Q: The target is a multiubiquitin domain-containing protein from an unclassified Mesorhizobium: MSDNEHGDKHDDKHDDNFEFYIDGTLYTTDQHHLTGLQIKTIGQVQGNFLLYEEAEGDKPDMAVSDGQTVTFNRGHVRHFFSVPPATFGWN

The starting nanobody, numbered sequentially along its chain, is: QVQLQESGGGLVQAGGSLRLSCAASGSLFSDYYMGWYRQAPGKQREFVAISRNGRNPSAGSVKGRFTISRDNAKNTVYLQMNSLEPEDTAVYYCNVYQNGESYWGQGTQVTVSA

Predicted complex (target, then binder):
């Protein structure tokens, strides 16, 4: 019965979680793919806020729509922002 | 109550540049969004650029041409618009968002002639 020497190693799957930031706060997921809405849900971002991904260098930051799929890779930490909606508050 | 004062719009030939300014005053929180949206005739209003906590996201349609900057000591944002194209013609609105509420300027017209 050698399971106790090997059995505790299955908890190492937590080390394979993917990391991302929303508004400077770190979150993790075990999913390779999340939609923009799922990302906002994990970060408790208001549904009417827009999600953007921070671009490297001089490239502009890009919108991530609620239905858009983001793919996570190990060792590539994604950085997101939320911004207020574009709607006018009154006419 | 937040008041916004915009300036810098006008008429410019394609390829030219303009710099918009917007100063906010009134009951401002320590953490607020400040930025620019635009609306062309017959089109929906679209996000241009916004600044919060040192982060300056911008729309893909203005990639590499427009730059937002912010002077927190003056509660002022600037939009430097370079390489202007006729499709940039719109009313540009300054926005402050704080504590669940948006405040909008009256808008400044930018017109880019061919």
């Amino acid at each position: 019965m050698s399971d106790n020497e090997h059995g505790d190693k299955h908890d190492d799957k937590h080390d394979d979680n993917f990391e991302f930031y929303i508004d400077g706060t770190l979150y993790t997921t075990d999913q390779h793919h999340l939609t923009g809405l799922q990302i906002k849900t994990i970060g408790q971002v208001q549904g009417n806020f827009l999600l953007y991904e921070e671009a490297e260098g001089d490239k502009p930051d890009m919108a991530v729509s609620d239905g858009q799929t983001v793919t996570f890779n190990r060792g590539h930490v994604r950085h997101f922002f939320s911004v207020p909606p574009a709607t006018f508050g009154w006419n | 109550q937040v008041q916004l004062q915009e300036s810098g719009g006008g008429l410019v030939q394609a390829g030219g540049s303009l710099r918009l300014s917007c100063a906010a005053s009134g009951s401002l929180f320590s953490d607020y969004y400040m930025g620019w949206y635009r609306q062309a005739p017959g089109k929906q209003r679209e996000f241009v650029a916004i600044s919060r906590n040192g982060r300056n996201p911008s729309a893909g349609s203005v990639k590499g041409r427009f730059t937002i900057s912010r002077d927190n000591a003056k509660n002022t944002v600037y939009l430097q618009m370079n390489s202007l194209e006729p499709e940039d013609t719109a009313v540009y609105y300054c926005n402050v968002y704080q504590n669940g509420e948006s405040y909008w300027g009256q808008g400044t017209q930018v017109t880019v002639s061919a």

A: Every structure and every effect on binding described here comes from computation rather than experiment.

Q: What happens in the first step, with I50N and P57S in the binder's CDR2?

A: The modelled interface deteriorates, so the starting design remains the baseline. I50 rests against the target's P84, while P57 has no stable contact. The variant cannot be placed reliably. Losing a nonpolar partner for P84 is a plausible cause, but the replacements are not separated.

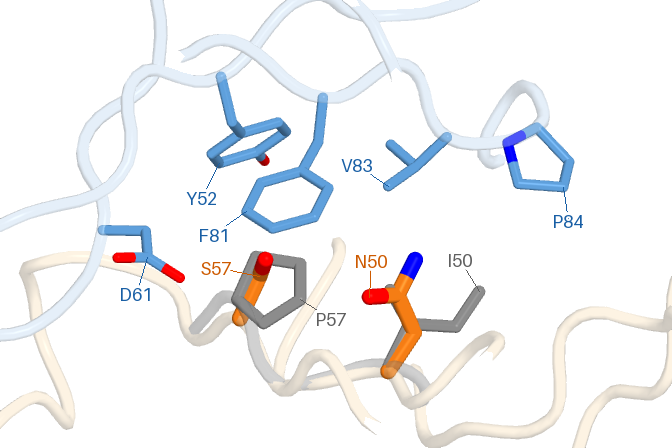
I50N and P57S on the earlier pose near target F81, V83 and P84, with old side chains gray, new ones orange and target residues blue. In every panel, a dashed line is a polar contact in that particular model; the text goes by what most predictions agree on, which may be fewer bonds.

Q: What about R55V in CDR2 with E101K in CDR3?

A: The modelled interface improves, and both enter the baseline. R55 forms a salt bridge with target E54, whereas V55 lies against target D23. The binder's R52 also settles against D23, and its N53 gains hydrogen bonds to the target's D23 backbone and T25. The smaller valine may let CDR2 fit more closely. Position 101 has no lasting contact in either form, though its charge reversal could contribute.

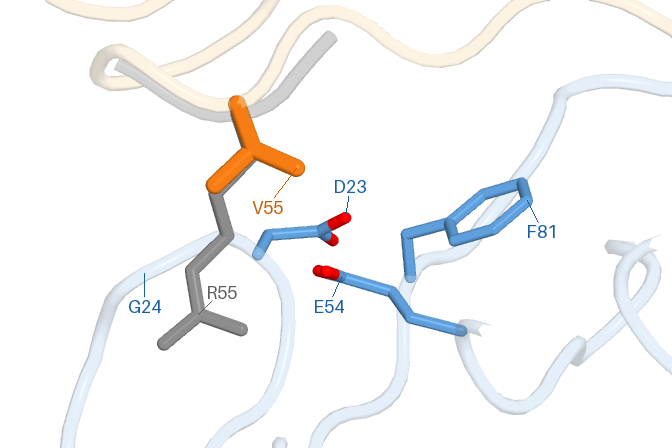
R55V, with the old binder laid onto the new pose, near target D23 and E54.

Q: How does F29S in CDR1 fare?

A: It improves the modelled interface greatly and is carried forward. Neither phenylalanine nor serine consistently touches the target here, so direct contacts do not explain the gain. An effect on the loop's shape is one possibility.

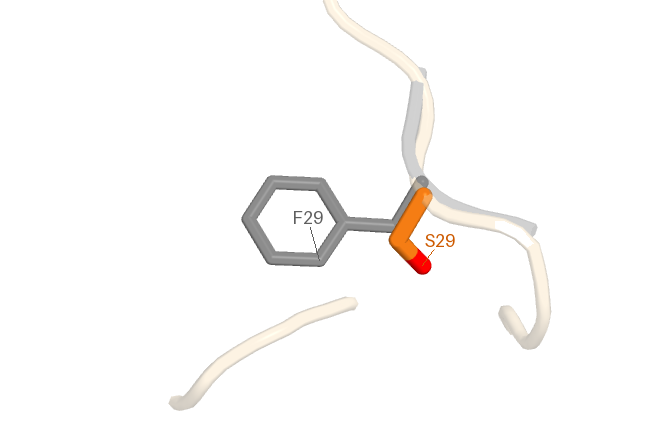
F29S, with no target residue close enough to be drawn.

Q: The next step pairs Y33R in CDR1 with N53D in CDR2. What follows?

A: The modelled interface deteriorates sharply, and the baseline stays. In that baseline, Y33 hydrogen-bonds to target D23 and S82 and lies against F49 and P84, while N53 bonds to the target's D23 backbone and T25. Both neutral side chains become charged, and no dependable pose emerges. Either replacement could be responsible.

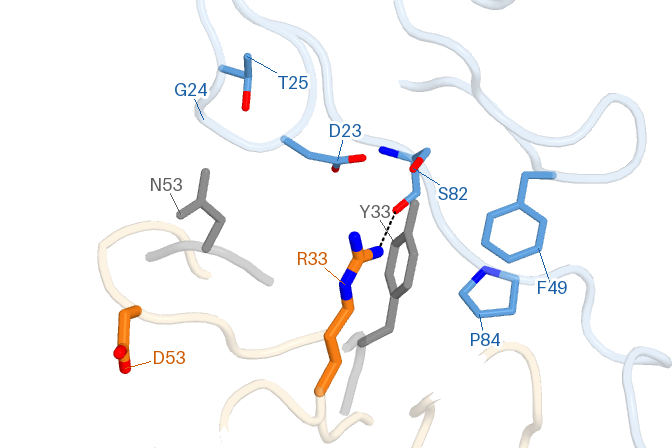
Y33R and N53D near target D23, T25, F49, S82 and P84.

Q: And N53K together with S102I in CDR3?

A: This pair is dropped, as the modelled interface deteriorates greatly. S102 sits against target F88 and hydrogen-bonds to its backbone. Isoleucine has no hydroxyl, and lysine may be too long to reproduce the bonds of N53. These are only inferences, because the variant's placement is uncertain.

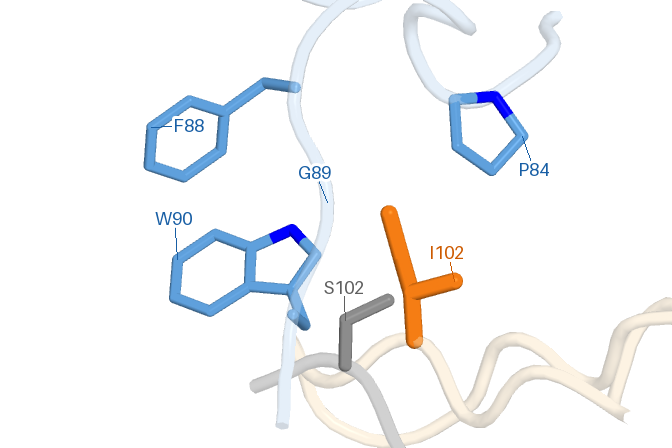
S102I near target P84, F88, G89 and W90.

Q: What do V55Y in CDR2 and Y97L in CDR3 do?

A: The modelled interface deteriorates severely, and neither is kept. V55 touches target D23, while Y97 hydrogen-bonds to target Q46 and meets F49, P84 and F88. The variant has no trustworthy pose, so crowding at 55 cannot be told apart from a poor fit at 97.

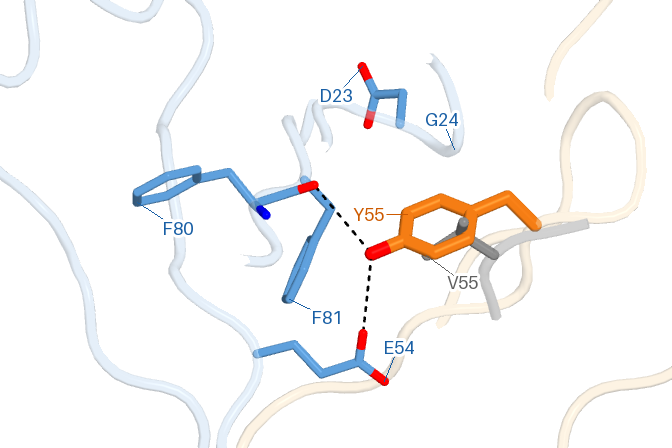
V55Y near target D23, G24, E54 and F81.

Q: What comes of Y33N with P57W?

A: Again the modelled interface deteriorates greatly, leaving the baseline as it is. In this baseline P57 rests on target F81, where tryptophan may be too bulky. Asparagine at 33 lacks the ring that covers target F49 and P84. The prediction settles on no clear arrangement, and the blame cannot be divided.

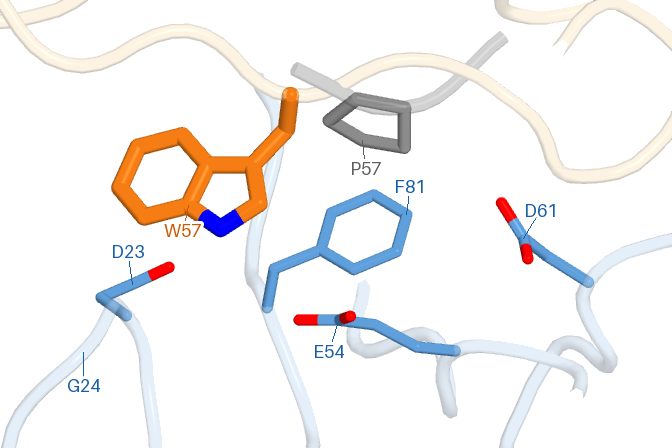
P57W near target E54, D61 and F81.

Q: How about replacing two tyrosines, with Y33V and Y97I?

A: The modelled interface deteriorates markedly, and the pair is discarded. Both tyrosines meet the target's F49 and P84. Valine and isoleucine are hydrophobic but have less reach and no hydroxyl, which may matter at either position. Their own contacts cannot be read with confidence.

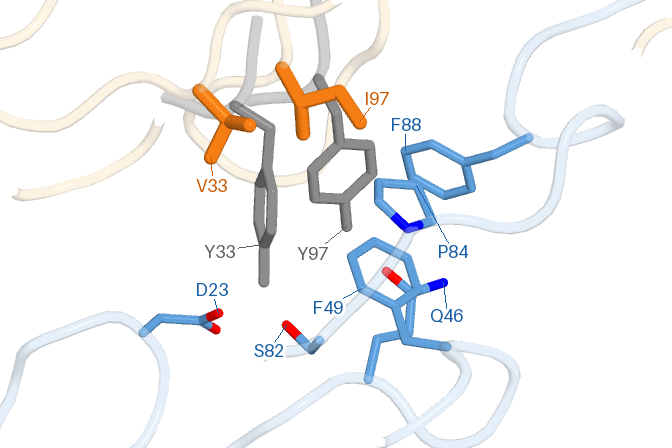
Y33V and Y97I near target Q46, F49, S82, P84 and F88.

Q: What happens with Y97T and G100K, both in CDR3?

A: The modelled interface improves, making this the new baseline. T97 keeps contact with target F49, P84 and F88, although the hydrogen bond to Q46 goes, as does the one from binder Y33 to target D23. K100, like the glycine, only grazes target Q46 and F88. Position 97 can evidently reach this patch without an aromatic ring, but the contacts do not explain the gain, and neither replacement can take sole credit.

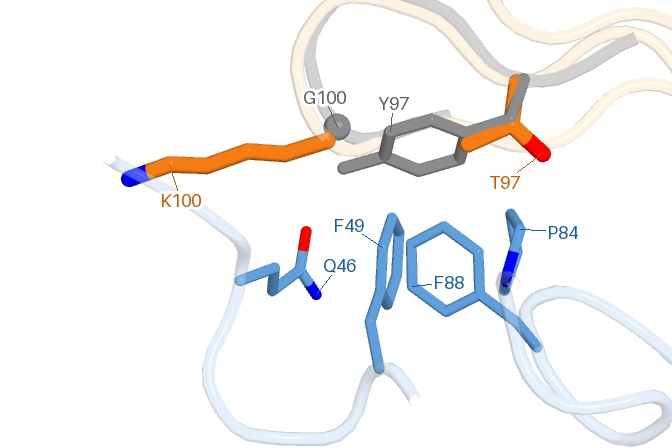
Y97T and G100K near target Q46, F49, P84 and F88.

Q: And K100M alone?

A: The modelled interface is essentially unchanged, so K100 stays. Methionine lies against target Q46, which lysine only brushes. This suggests that neither the positive charge nor the closer contact is decisive here.

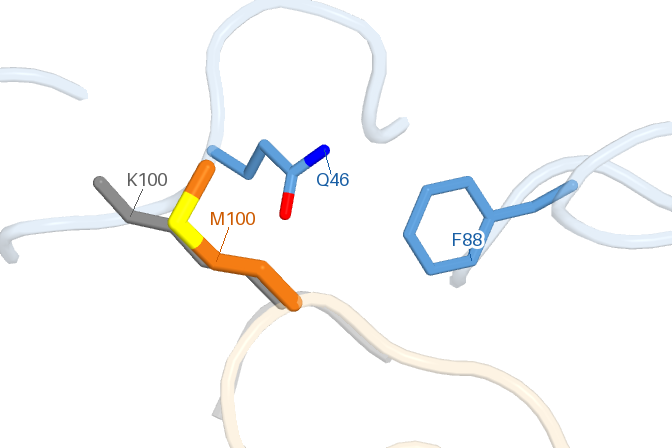
K100M near target Q46 and F88.

Q: What does S102D do?

A: The modelled interface deteriorates steeply, and serine is retained. Aspartate gives up serine's packing and backbone hydrogen bond at target F88, and merely skims target N91. The binder's R45 and W104 also lose their bonds to the target backbone at A86 and F88, respectively. The bond from binder Y33 to target D23 returns but does not compensate. A larger, charged side chain probably fits poorly against this backbone and disturbs its neighbours.

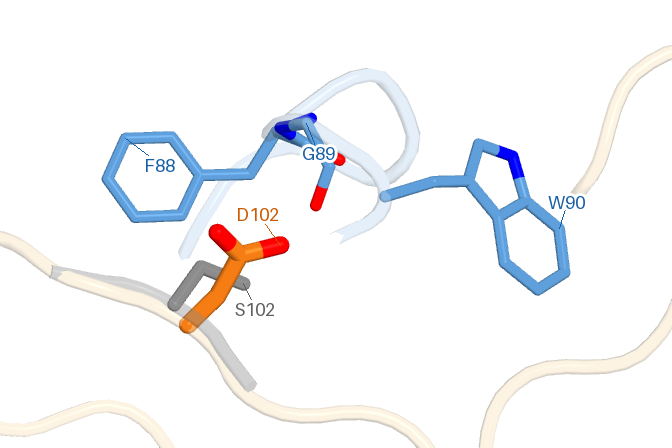
S102D near target F88, G89 and W90.

Q: How does N53D fare on its own?

A: The modelled interface deteriorates greatly, so the baseline holds. Asparagine bonds to the target's D23 backbone and T25, whereas the aspartate variant finds no convincing position. The side chains are similar in size, but aspartate lacks the amide's hydrogen-bond donor and brings negative charge near the acidic D23. Either difference could account for the loss.

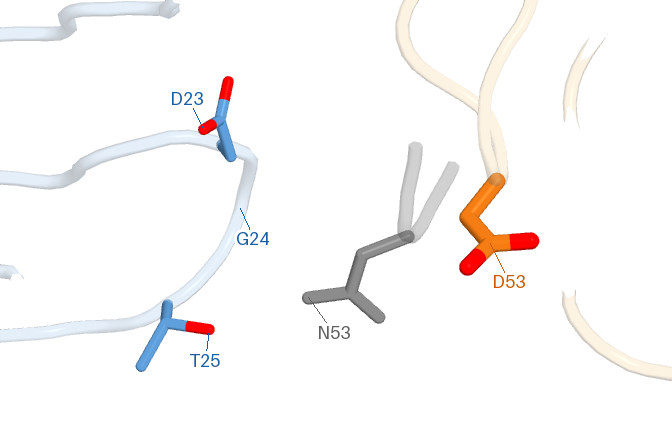
N53D near target D23, G24 and T25.

Q: And Y33N by itself?

A: It is rejected, with the modelled interface deteriorating sharply. Tyrosine covers target F49 and P84 and hydrogen-bonds to S82, while with asparagine the binder's placement becomes unclear. A short polar group seems unable to stand in for the ring and its hydroxyl.

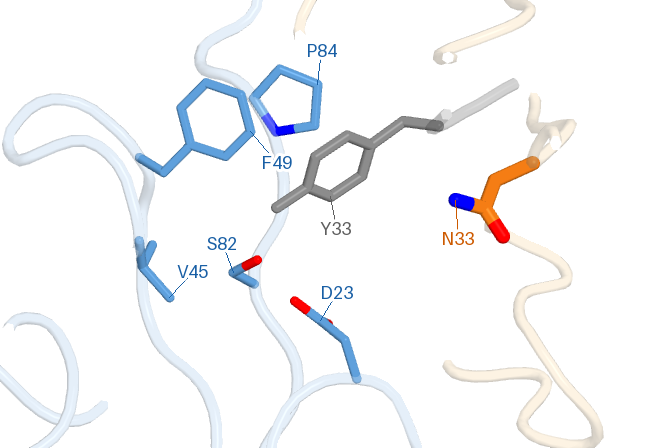
Y33N near target F49, S82 and P84.

Q: What is the result of N53V?

A: The modelled interface deteriorates heavily, and N53 stays. Valine loses the hydrogen bonds to target D23 and T25 and makes no stable contact. The binder shifts, bringing its F47 against target Y52 and its I50 against target F81. Meanwhile its P57 leaves F81, and its K63 loses a hydrogen bond to the target's K59 backbone and a salt bridge to D61. Asparagine appears to help fix the whole orientation.

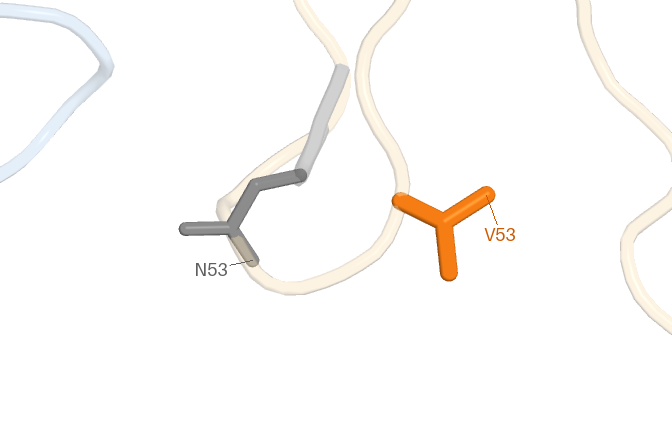
N53V, with the old binder laid onto the new pose and no target residue close enough to be drawn.

Q: What about a step combining Y33G and S102Q?

A: The modelled interface deteriorates drastically, and neither is carried forward. Glycine removes the side chain that meets target F49, S82 and P84, and glutamine may be too long for serine's place beside target F88. With no reliable pose, their separate effects are unknown.

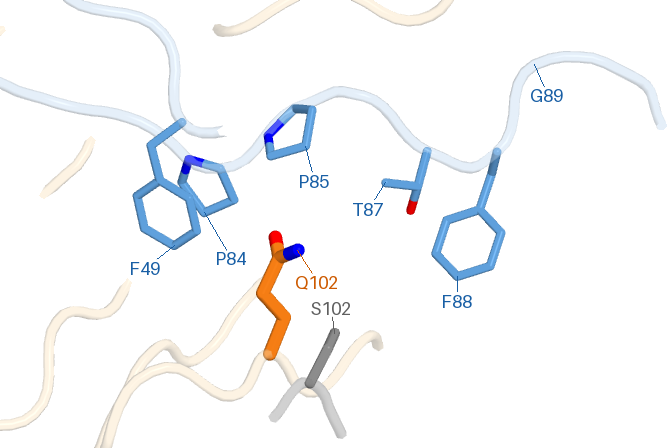
S102Q near target T87, F88 and G89.

Q: How do Y33W and I50P turn out?

A: The modelled interface deteriorates greatly, so both are set aside. W33 bonds to the target's S82 backbone and touches V83 and P84, but lacks tyrosine's contact with F49. P50 meets target F81 and V83 instead of P84. Elsewhere, binder F47 gains contact with target F81, binder K63 bonds to the target's A55 backbone, and binder K100 meets target Q46. New contacts need not mean a better fit: losing F49, or straining the binder's backbone with proline, may outweigh them.

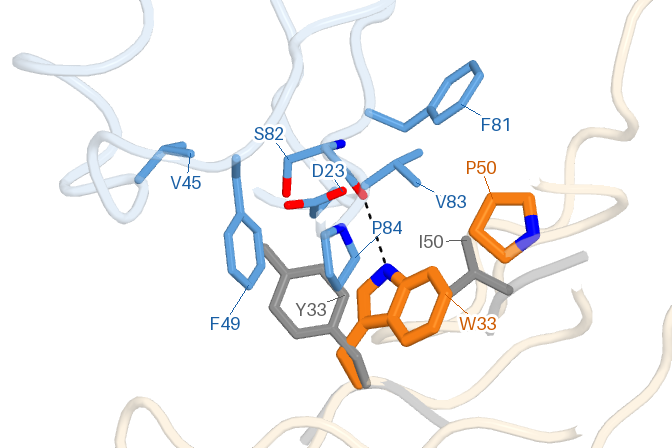
Y33W and I50P near target F49, F81, S82, V83 and P84.

Q: What happens with Y33H?

A: The modelled interface deteriorates severely, and tyrosine remains. The histidine variant cannot be positioned with confidence. Its ring is smaller and more polar, and probably cannot both cover target F49 and P84 and reach S82.

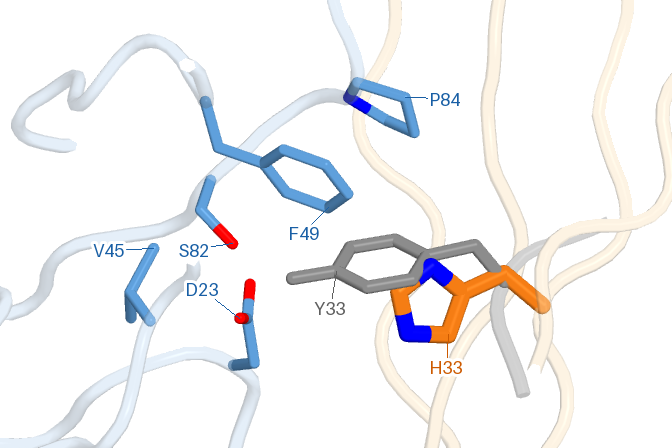
Y33H near target F49, S82 and P84.

Q: And N53Y?

A: The baseline stands, because the modelled interface deteriorates greatly. No well-defined pose emerges. Tyrosine can form hydrogen bonds, but its hydroxyl likely sits too far out to reproduce asparagine's bonds to the target's D23 backbone and T25.

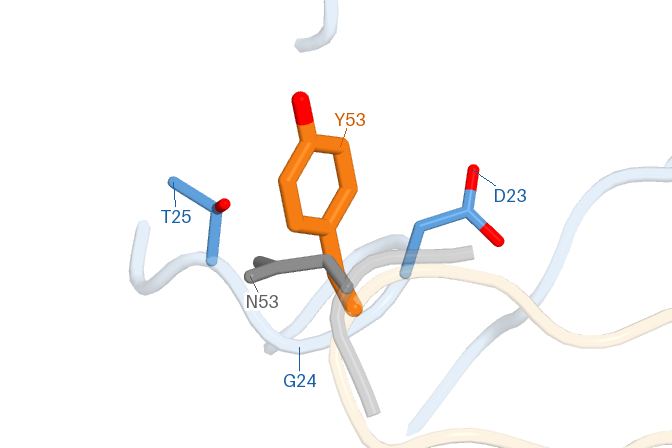
N53Y, laid onto the earlier pose, near target D23, G24 and T25.

Q: Which design is best overall?

A: The one carrying F29S, R55V, Y97T, G100K and E101K. Its modelled interface improves greatly on the start and is predicted with confidence. Its sequence is: QVQLQESGGGLVQAGGSLRLSCAASGSLSSDYYMGWYRQAPGKQREFVAISRNGVNPSAGSVKGRFTISRDNAKNTVYLQMNSLEPEDTAVYYCNVTQNKKSYWGQGTQVTVSA

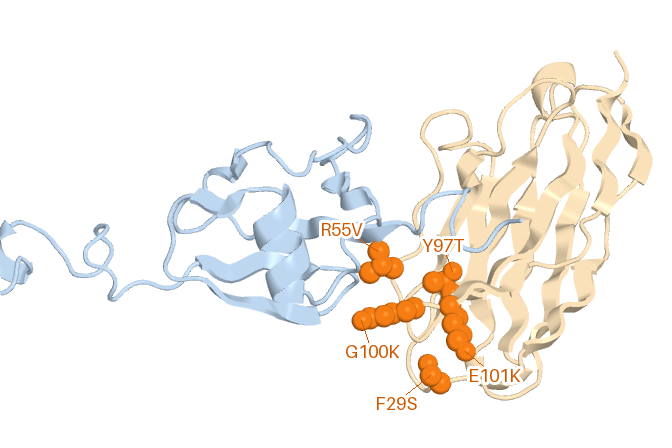
The whole final complex, with the target pale blue, the binder pale orange and the side chains that differ from the start as orange spheres.

Q: What does this target want from a binder?

A: The predictions favor covering the target's nonpolar F49, V83, P84, A86, F88 and W90 while hydrogen-bonding to the nearby backbone. The binder's framework does much of this through Y37, R45, F47, Y93 and W104, joined by I50 and T97. Binder R52 and K63 add salt bridges to target D23 and D61, respectively.

The clearest predicted preferences in the binder are tyrosine at 33, for packing and a hydrogen bond; asparagine at 53, a compact neutral amide beside target D23 and T25; and a small serine at 102, against target F88. Serine is also favored over phenylalanine at 29, away from the contacts. V55 with K101, and T97 with K100, are supported as pairs, and position 100 accepts methionine too.

The predictions disfavor smaller polar residues at 33, acidic, nonpolar or bulky ones at 53, and aspartate at 102. Replacing I50 or P57 also looks risky, though that evidence comes only from paired replacements.